# Substitutions in a minibinder against inorganic triphosphatase

Target, inorganic triphosphatase from Bacillota: MEIEKKFLTKEIPFSLDGFICKQIQQAYVSYQPTIRIRKSDEQYYLTVKGKGHMAREEFELLISQKEYDGLHAKIEGNEVRKKRYLIPLESGYTAELDLYEGELEGLLTTEVEFPTLAAAEAFIAPQWFGEDVSKDKRYKNTSLSLYGKPKELGAK

Starting binder: GLDFSPTPPDLAQEVRDLAERRMREYEAAGPGAENPPVTIRERLLEYDDDYLDPEDAEEPLRRRNQ

Modelled complex:
């Protein structure tokens, strides 16, 4: 069981130079059942998710560029593009800072992975993290892919 | 608002075939392969970034995102 928390990013009070940066493109071939493709730099992935009541399995497959391109022709909704910076925190966790691009430009999120729910609940976010949106469906990848930036964020 | 359910049968079969090929490649590569072709995780639905409420999936274009 892995727990991911997602926050809006309030500010970036430091230089991003020197952190690992990945260029990510992702899109859905299907939302229900979940079939997602992702390009992360020069690696290509297919993710398929099963059914579940409270939890579901996630299968992630490494695929070739040719297989990715074939599936990309069948995407629904919009492609999400972002730069992801890996930022070590003083807590020992790694923050995944996402700077969204294209239609989502201006959106900033930060994600952190935890080994247990207890660890996730005990986490004290640094001051540069904003609102915890982990359970806010407006900021899930599916919603960003289908509907773009939530209106309240982009209204001004 | 397009209906996203169910998945077309030919797409579902294509994804299954691809997964089967990757599993065969993994088995053929033997123990200690550096880049396993399959990773399996489990996630709680309320923390699942790919979860889409079935009602939202049925009528996405008719609803304003709110």

All structures and binding outcomes here came from prediction, not measurement.

## Aspartate in place of Leu45

The binder's loop residue Leu45 lay against target residues His53 through Arg56, with a backbone hydrogen bond to Met54. Aspartate here was predicted to leave binding about as it was. It kept that bond and traded some packing for a salt bridge to target Arg56, perhaps an even exchange. The starting design stayed.

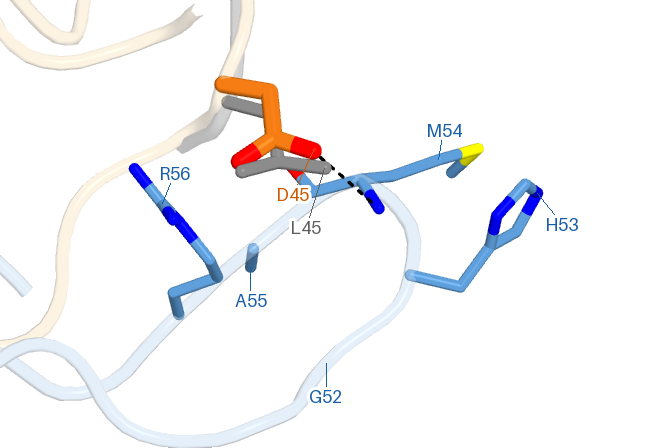
Aspartate (orange) in place of Leu45 (gray), with target residues Gly52 through Arg56 in blue. Only one of the repeated predictions is pictured each time, with dashes for its possible hydrogen bonds; the text counts only contacts that most of the models share.

## Lysine in place of Arg21 and leucine in place of Thr39

Arg21, in the binder's first helix, grazed target Glu67, while Thr39, in its strand, paired backbones with target Glu60. With lysine and leucine, the predicted interface was likely equal to that of the best design so far. Lysine formed a salt bridge with Glu67, and leucine preserved the pairing, which uses no side-chain atoms. Neither was kept.

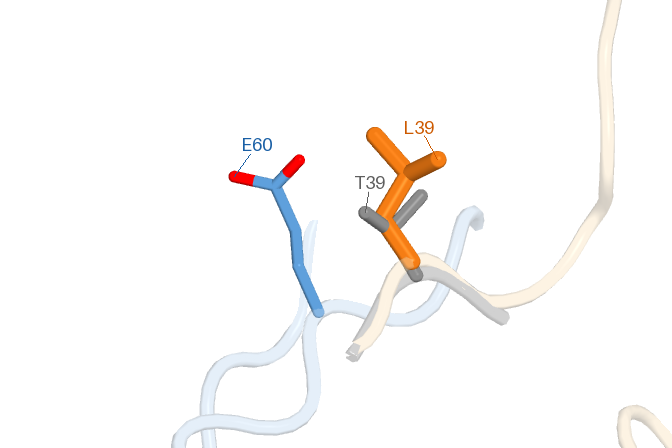
Leucine in place of Thr39, beside target Glu60.

## Arginine in place of Asn65

Asn65, in the binder's second helix, had no lasting contact with the target. Arginine was expected to leave binding much the same. It found no steady partner either, which probably explained the result, and it was dropped.

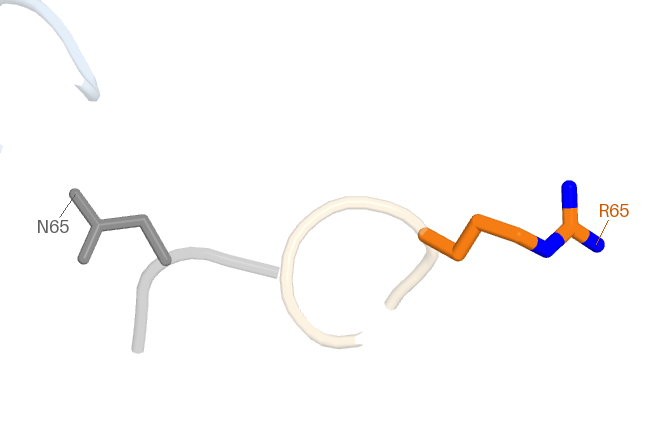
Arginine in place of Asn65, with the old binder overlaid on the new pose and no target residue nearby.

## Asparagine in place of Pro6

Pro6 sat in the binder's opening loop without a regular target partner. Asparagine here was predicted to strengthen binding, and this variant became the best design so far. The new residue only brushed target Gln32, but binder Asp3 now met target Lys51, and binder Val38 met target Leu61. Proline restricts the backbone, so removing it may have let the binder settle more favorably.

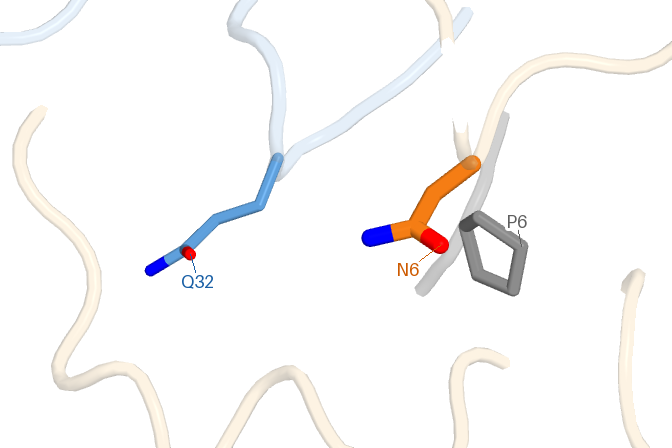
Asparagine in place of Pro6, near target Gln32.

## Lysine in place of Leu11

Leu11, in the binder's first helix, rested on target Val29. With lysine, the modelled interface was likely on a par with the best design so far. Lysine hydrogen-bonded to the target backbone at Val29 and Lys74 and formed a salt bridge with Glu76. Packing lost elsewhere may have offset these gains, and leucine stayed.

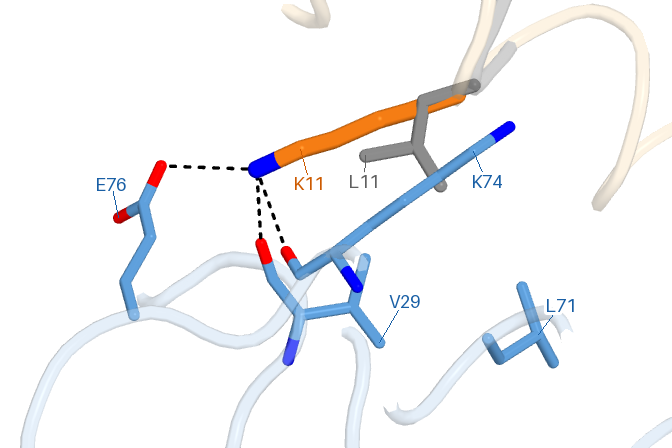
Lysine in place of Leu11, among target Val29, Leu71, Lys74 and Glu76.

## Proline in place of Arg62

Arg62, in the binder's second helix, made a salt bridge with target Glu76. Proline was expected to make little difference to binding. It gave up the bridge and touched target Tyr147 instead, suggesting that the bridge was dispensable. The substitution was not kept.

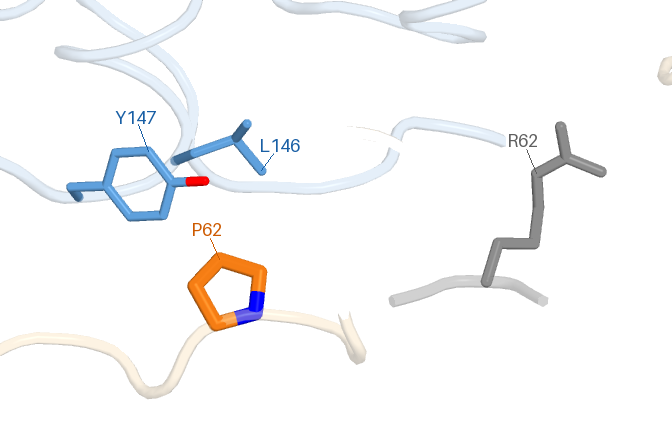
Proline in place of Arg62, near target Leu146 and Tyr147, with the old binder overlaid.

## Alanine in place of Asp56

In the best design so far, Asp56 of the second helix only skimmed target Tyr147. Alanine was predicted to leave binding essentially unchanged. Its backbone hydrogen-bonded to Tyr147, apparently to little effect, and aspartate stayed.

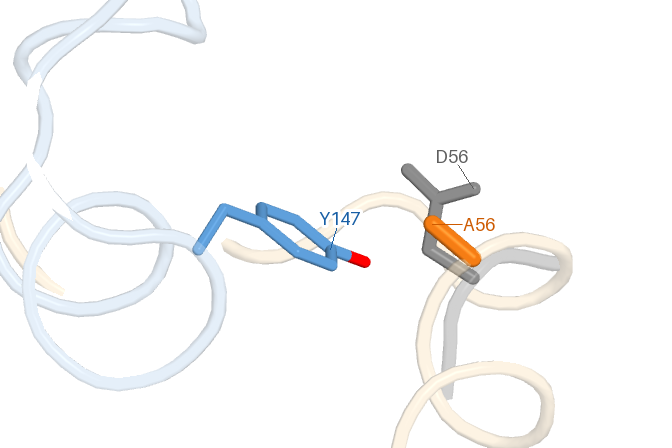
Alanine in place of Asp56, beside target Tyr147.

## Valine in place of Leu61

Leu61, in the same binder helix, made glancing contact with target Glu76. The computed interface with valine likely matched that of the best design so far. Valine leaned on target Tyr147, while binder Phe4 lost contact with target Ile35, possibly cancelling any gain. Leucine was retained.

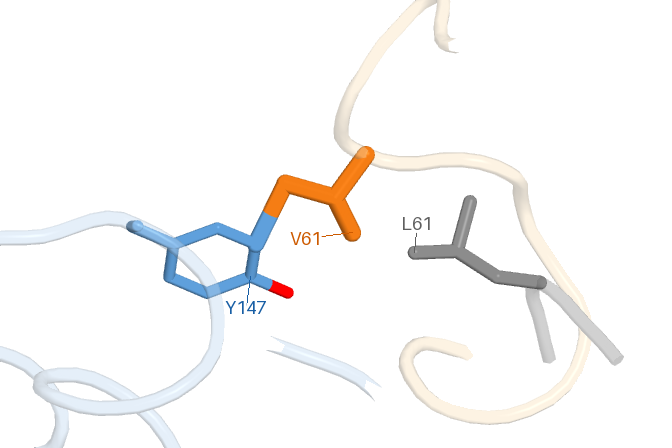
Valine in place of Leu61, near target Tyr147, with the old binder overlaid.

## Valine in place of Asp50

The binder's loop residue Asp50 touched target Thr34, hydrogen-bonded to Tyr28, made salt bridges with Arg36 and Lys49, and bonded through its backbone to Arg56. Valine was expected to weaken binding and was rejected. It held no steady target contact, and neighboring binder Asp49 lost its bridge to target Lys6. A nonpolar side chain probably could not anchor the loop in this positively charged site.

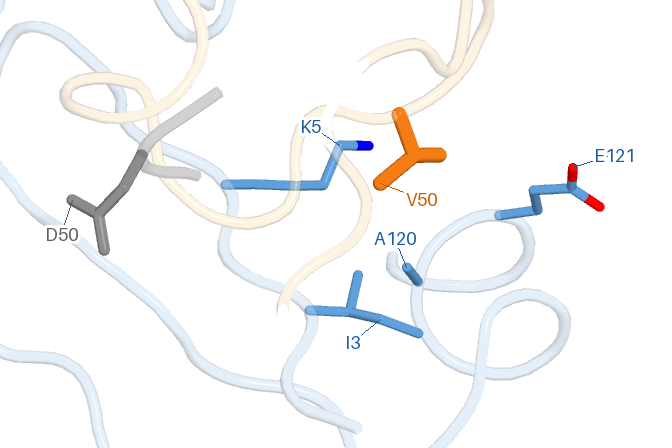
Valine in place of Asp50, with target Ile3, Lys5, Ala120 and Glu121 and the old binder overlaid.

## Histidine in place of Arg62

Binder Arg62 still paired with target Glu76. Histidine here was predicted to leave binding about level and was not adopted. It made no persistent target contact, so, as with proline, the salt bridge seemed to matter little.

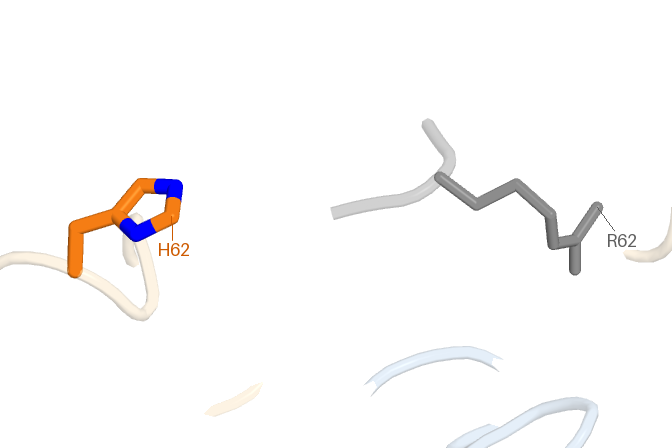
Histidine in place of Arg62, with the old binder overlaid and no target residue nearby.

## Methionine in place of Ala19

Ala19, in the binder's first helix, scarcely reached target Leu61. With methionine, the predicted interface was likely far better than that of the best design so far, and the substitution was carried forward alongside Asn6. Methionine nestled against target Val48, Phe59 and Leu61. Its long, flexible side chain probably covered a hydrophobic patch that alanine's single methyl group could not shield from water.

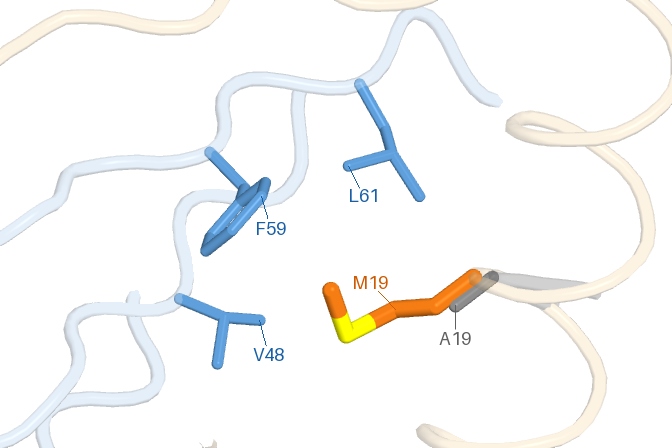
Methionine in place of Ala19, with target Val48, Phe59 and Leu61.

## Lysine in place of Asp50

Binder Asp50 retained its network around target Tyr28, Arg36 and Lys49. Lysine was expected to weaken binding and was discarded. The whole network disappeared, plausibly because the site repelled another positive charge. Since neutral valine had also fared worse, losing the carboxylate was the simpler shared explanation.

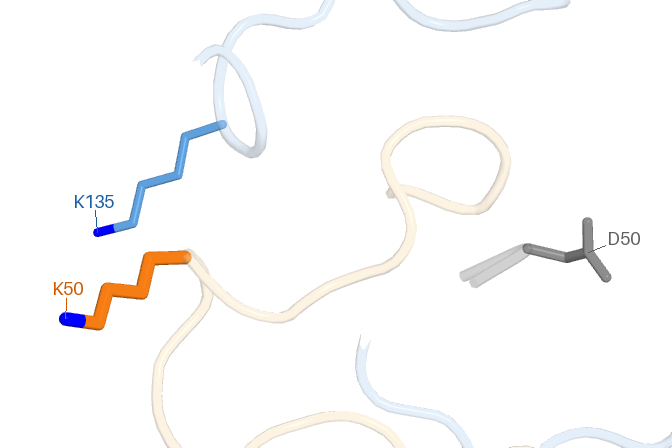
Lysine in place of Asp50, near target Lys135, with the old binder overlaid.

## Tryptophan in place of Leu11

Binder Leu11 still lay against target Val29. Tryptophan here was predicted to leave binding roughly as it was, so leucine remained. The large ring spread across target Val29, Ser30, Pro33 and Ile35, but binder Phe4 lost Ile35 and binder Asp3 lost a bridge to target Lys51. As with lysine, local gains may have been paid for elsewhere.

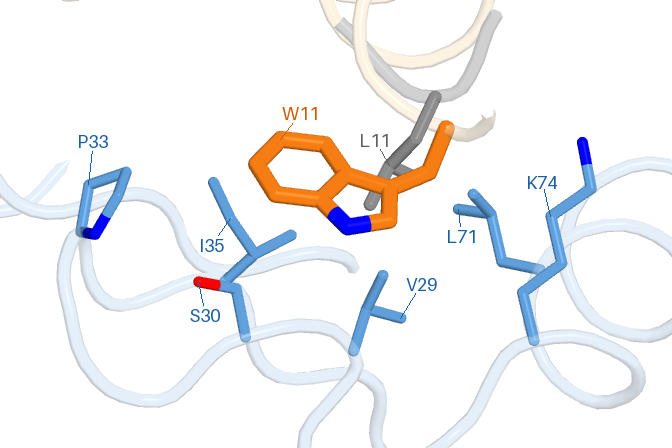
Tryptophan in place of Leu11, among target Val29, Ser30, Pro33 and Ile35.

## Phenylalanine in place of Leu44

Leu44, in the binder's strand, sat against target Met1 and Ile3. With phenylalanine, the modelled interface was likely equivalent to the best design so far. The ring touched the same two residues, suggesting that leucine already supplied enough hydrophobic surface. It was not kept.

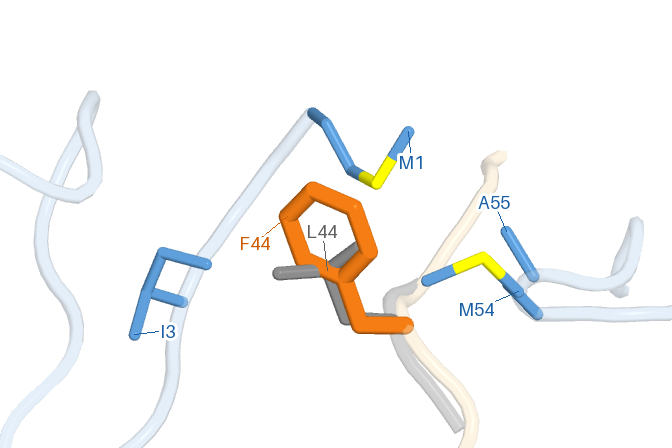
Phenylalanine in place of Leu44, with target Met1, Ile3, Met54 and Ala55.

## Glutamate in place of Tyr47

The binder's loop residue Tyr47 fitted against target Ile3, Leu117, Ser134 and Lys135. Glutamate was expected to weaken binding, and tyrosine stayed. Only faint contacts remained at this position. A smaller, charged side chain was probably a poor replacement for an aromatic ring on this partly hydrophobic surface.

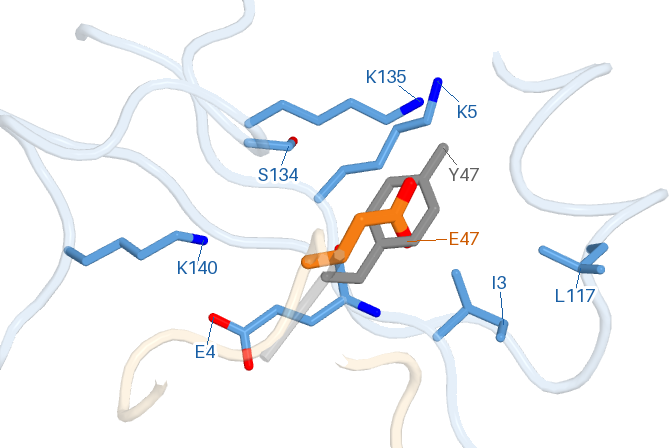
Glutamate in place of Tyr47, near target Ile3, Leu117, Ser134 and Lys135.

## Valine in place of Pro37

Pro37, just before the binder's strand, shared a backbone hydrogen bond with target Leu62. Valine here was predicted to weaken binding greatly and was rejected. The bond vanished, leaving slight contact with target Glu60 and Leu61. Valine has the same backbone carbonyl to offer, so proline's advantage probably lay in holding that group in position.

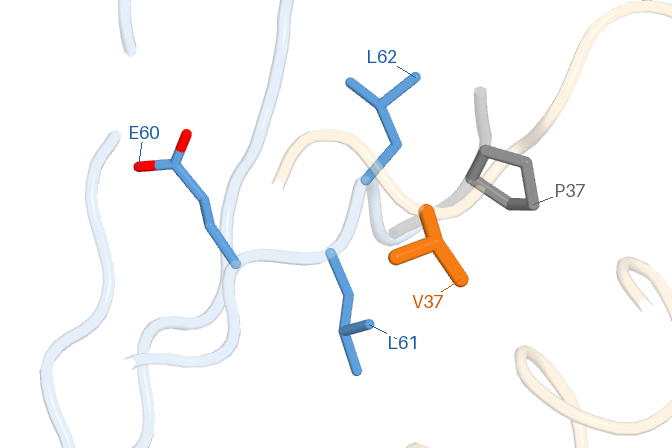
Valine in place of Pro37, beside target Glu60, Leu61 and Leu62.

## Leucine in place of Thr7 and glutamate in place of Asp49

In the binder's loops, Thr7 grazed target Pro33, while Asp49 bridged to target Lys6, touched Lys140 and hydrogen-bonded to Asn141. With leucine and glutamate, the predicted interface was likely better than that of the best design so far, and both were kept.

Leucine settled onto target Pro33, and binder Asn6 gained a hydrogen bond to the backbone of target Gln32. Glutamate kept the salt bridge and the bonds to Asn141's backbone, and lay against Lys6 instead of Lys140, still near the target's acidic Glu4 and Glu111. Better packing at either site could have helped, but neither substitution was tested alone.

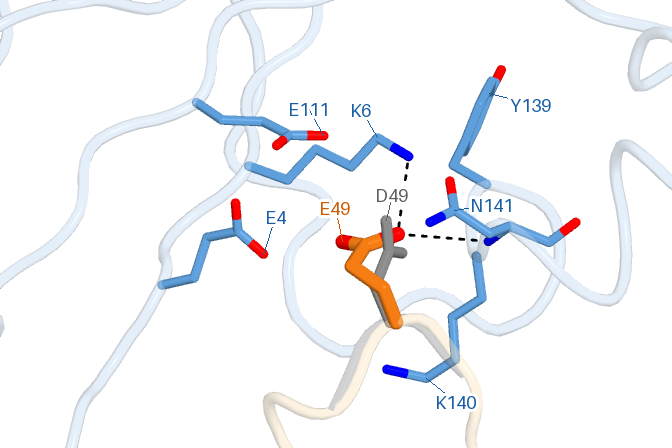
Glutamate in place of Asp49, among target Glu4, Lys6, Glu111, Lys140 and Asn141.

## The final design and what the target wants

The best design overall carried Asn6, Leu7, Met19 and Glu49. Its interface was confidently predicted, and it ranked far above the start.

Final binder: GLDFSNLPPDLAQEVRDLMERRMREYEAAGPGAENPPVTIRERLLEYDEDYLDPEDAEEPLRRRNQ

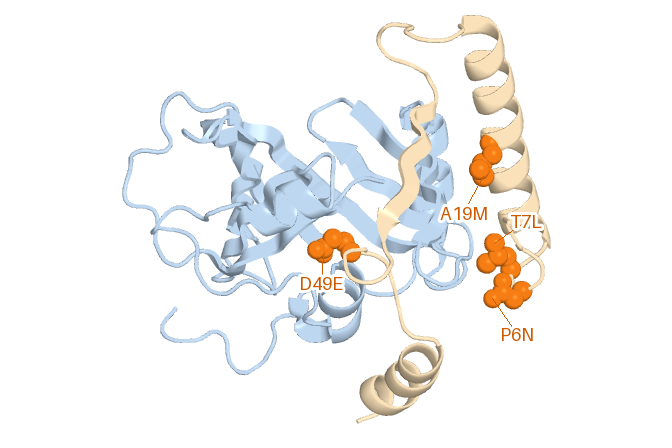
The final complex, with the target pale blue, the binder pale orange and the substituted side chains as orange spheres.

The predictions favored a long hydrophobic side chain at binder position 19, reaching target Val48, Phe59 and Leu61. They favored proline at 37, leading into a strand paired with the target's backbone. In the following loop, they preferred aromatic tyrosine at 47 and acidic aspartate at 50, the latter facing target Arg36 and Lys49. Asparagine was favored over proline at 6, and Leu7 and Glu49 were favored as a pair.

The predictions argued against removing the binder's negative charge at 50, exchanging the ring at 47 for an acid, or giving up proline at 37. Extra bulk at 11 or 44 and the substitutions tried in the second helix brought no clear benefit, even when they added contacts.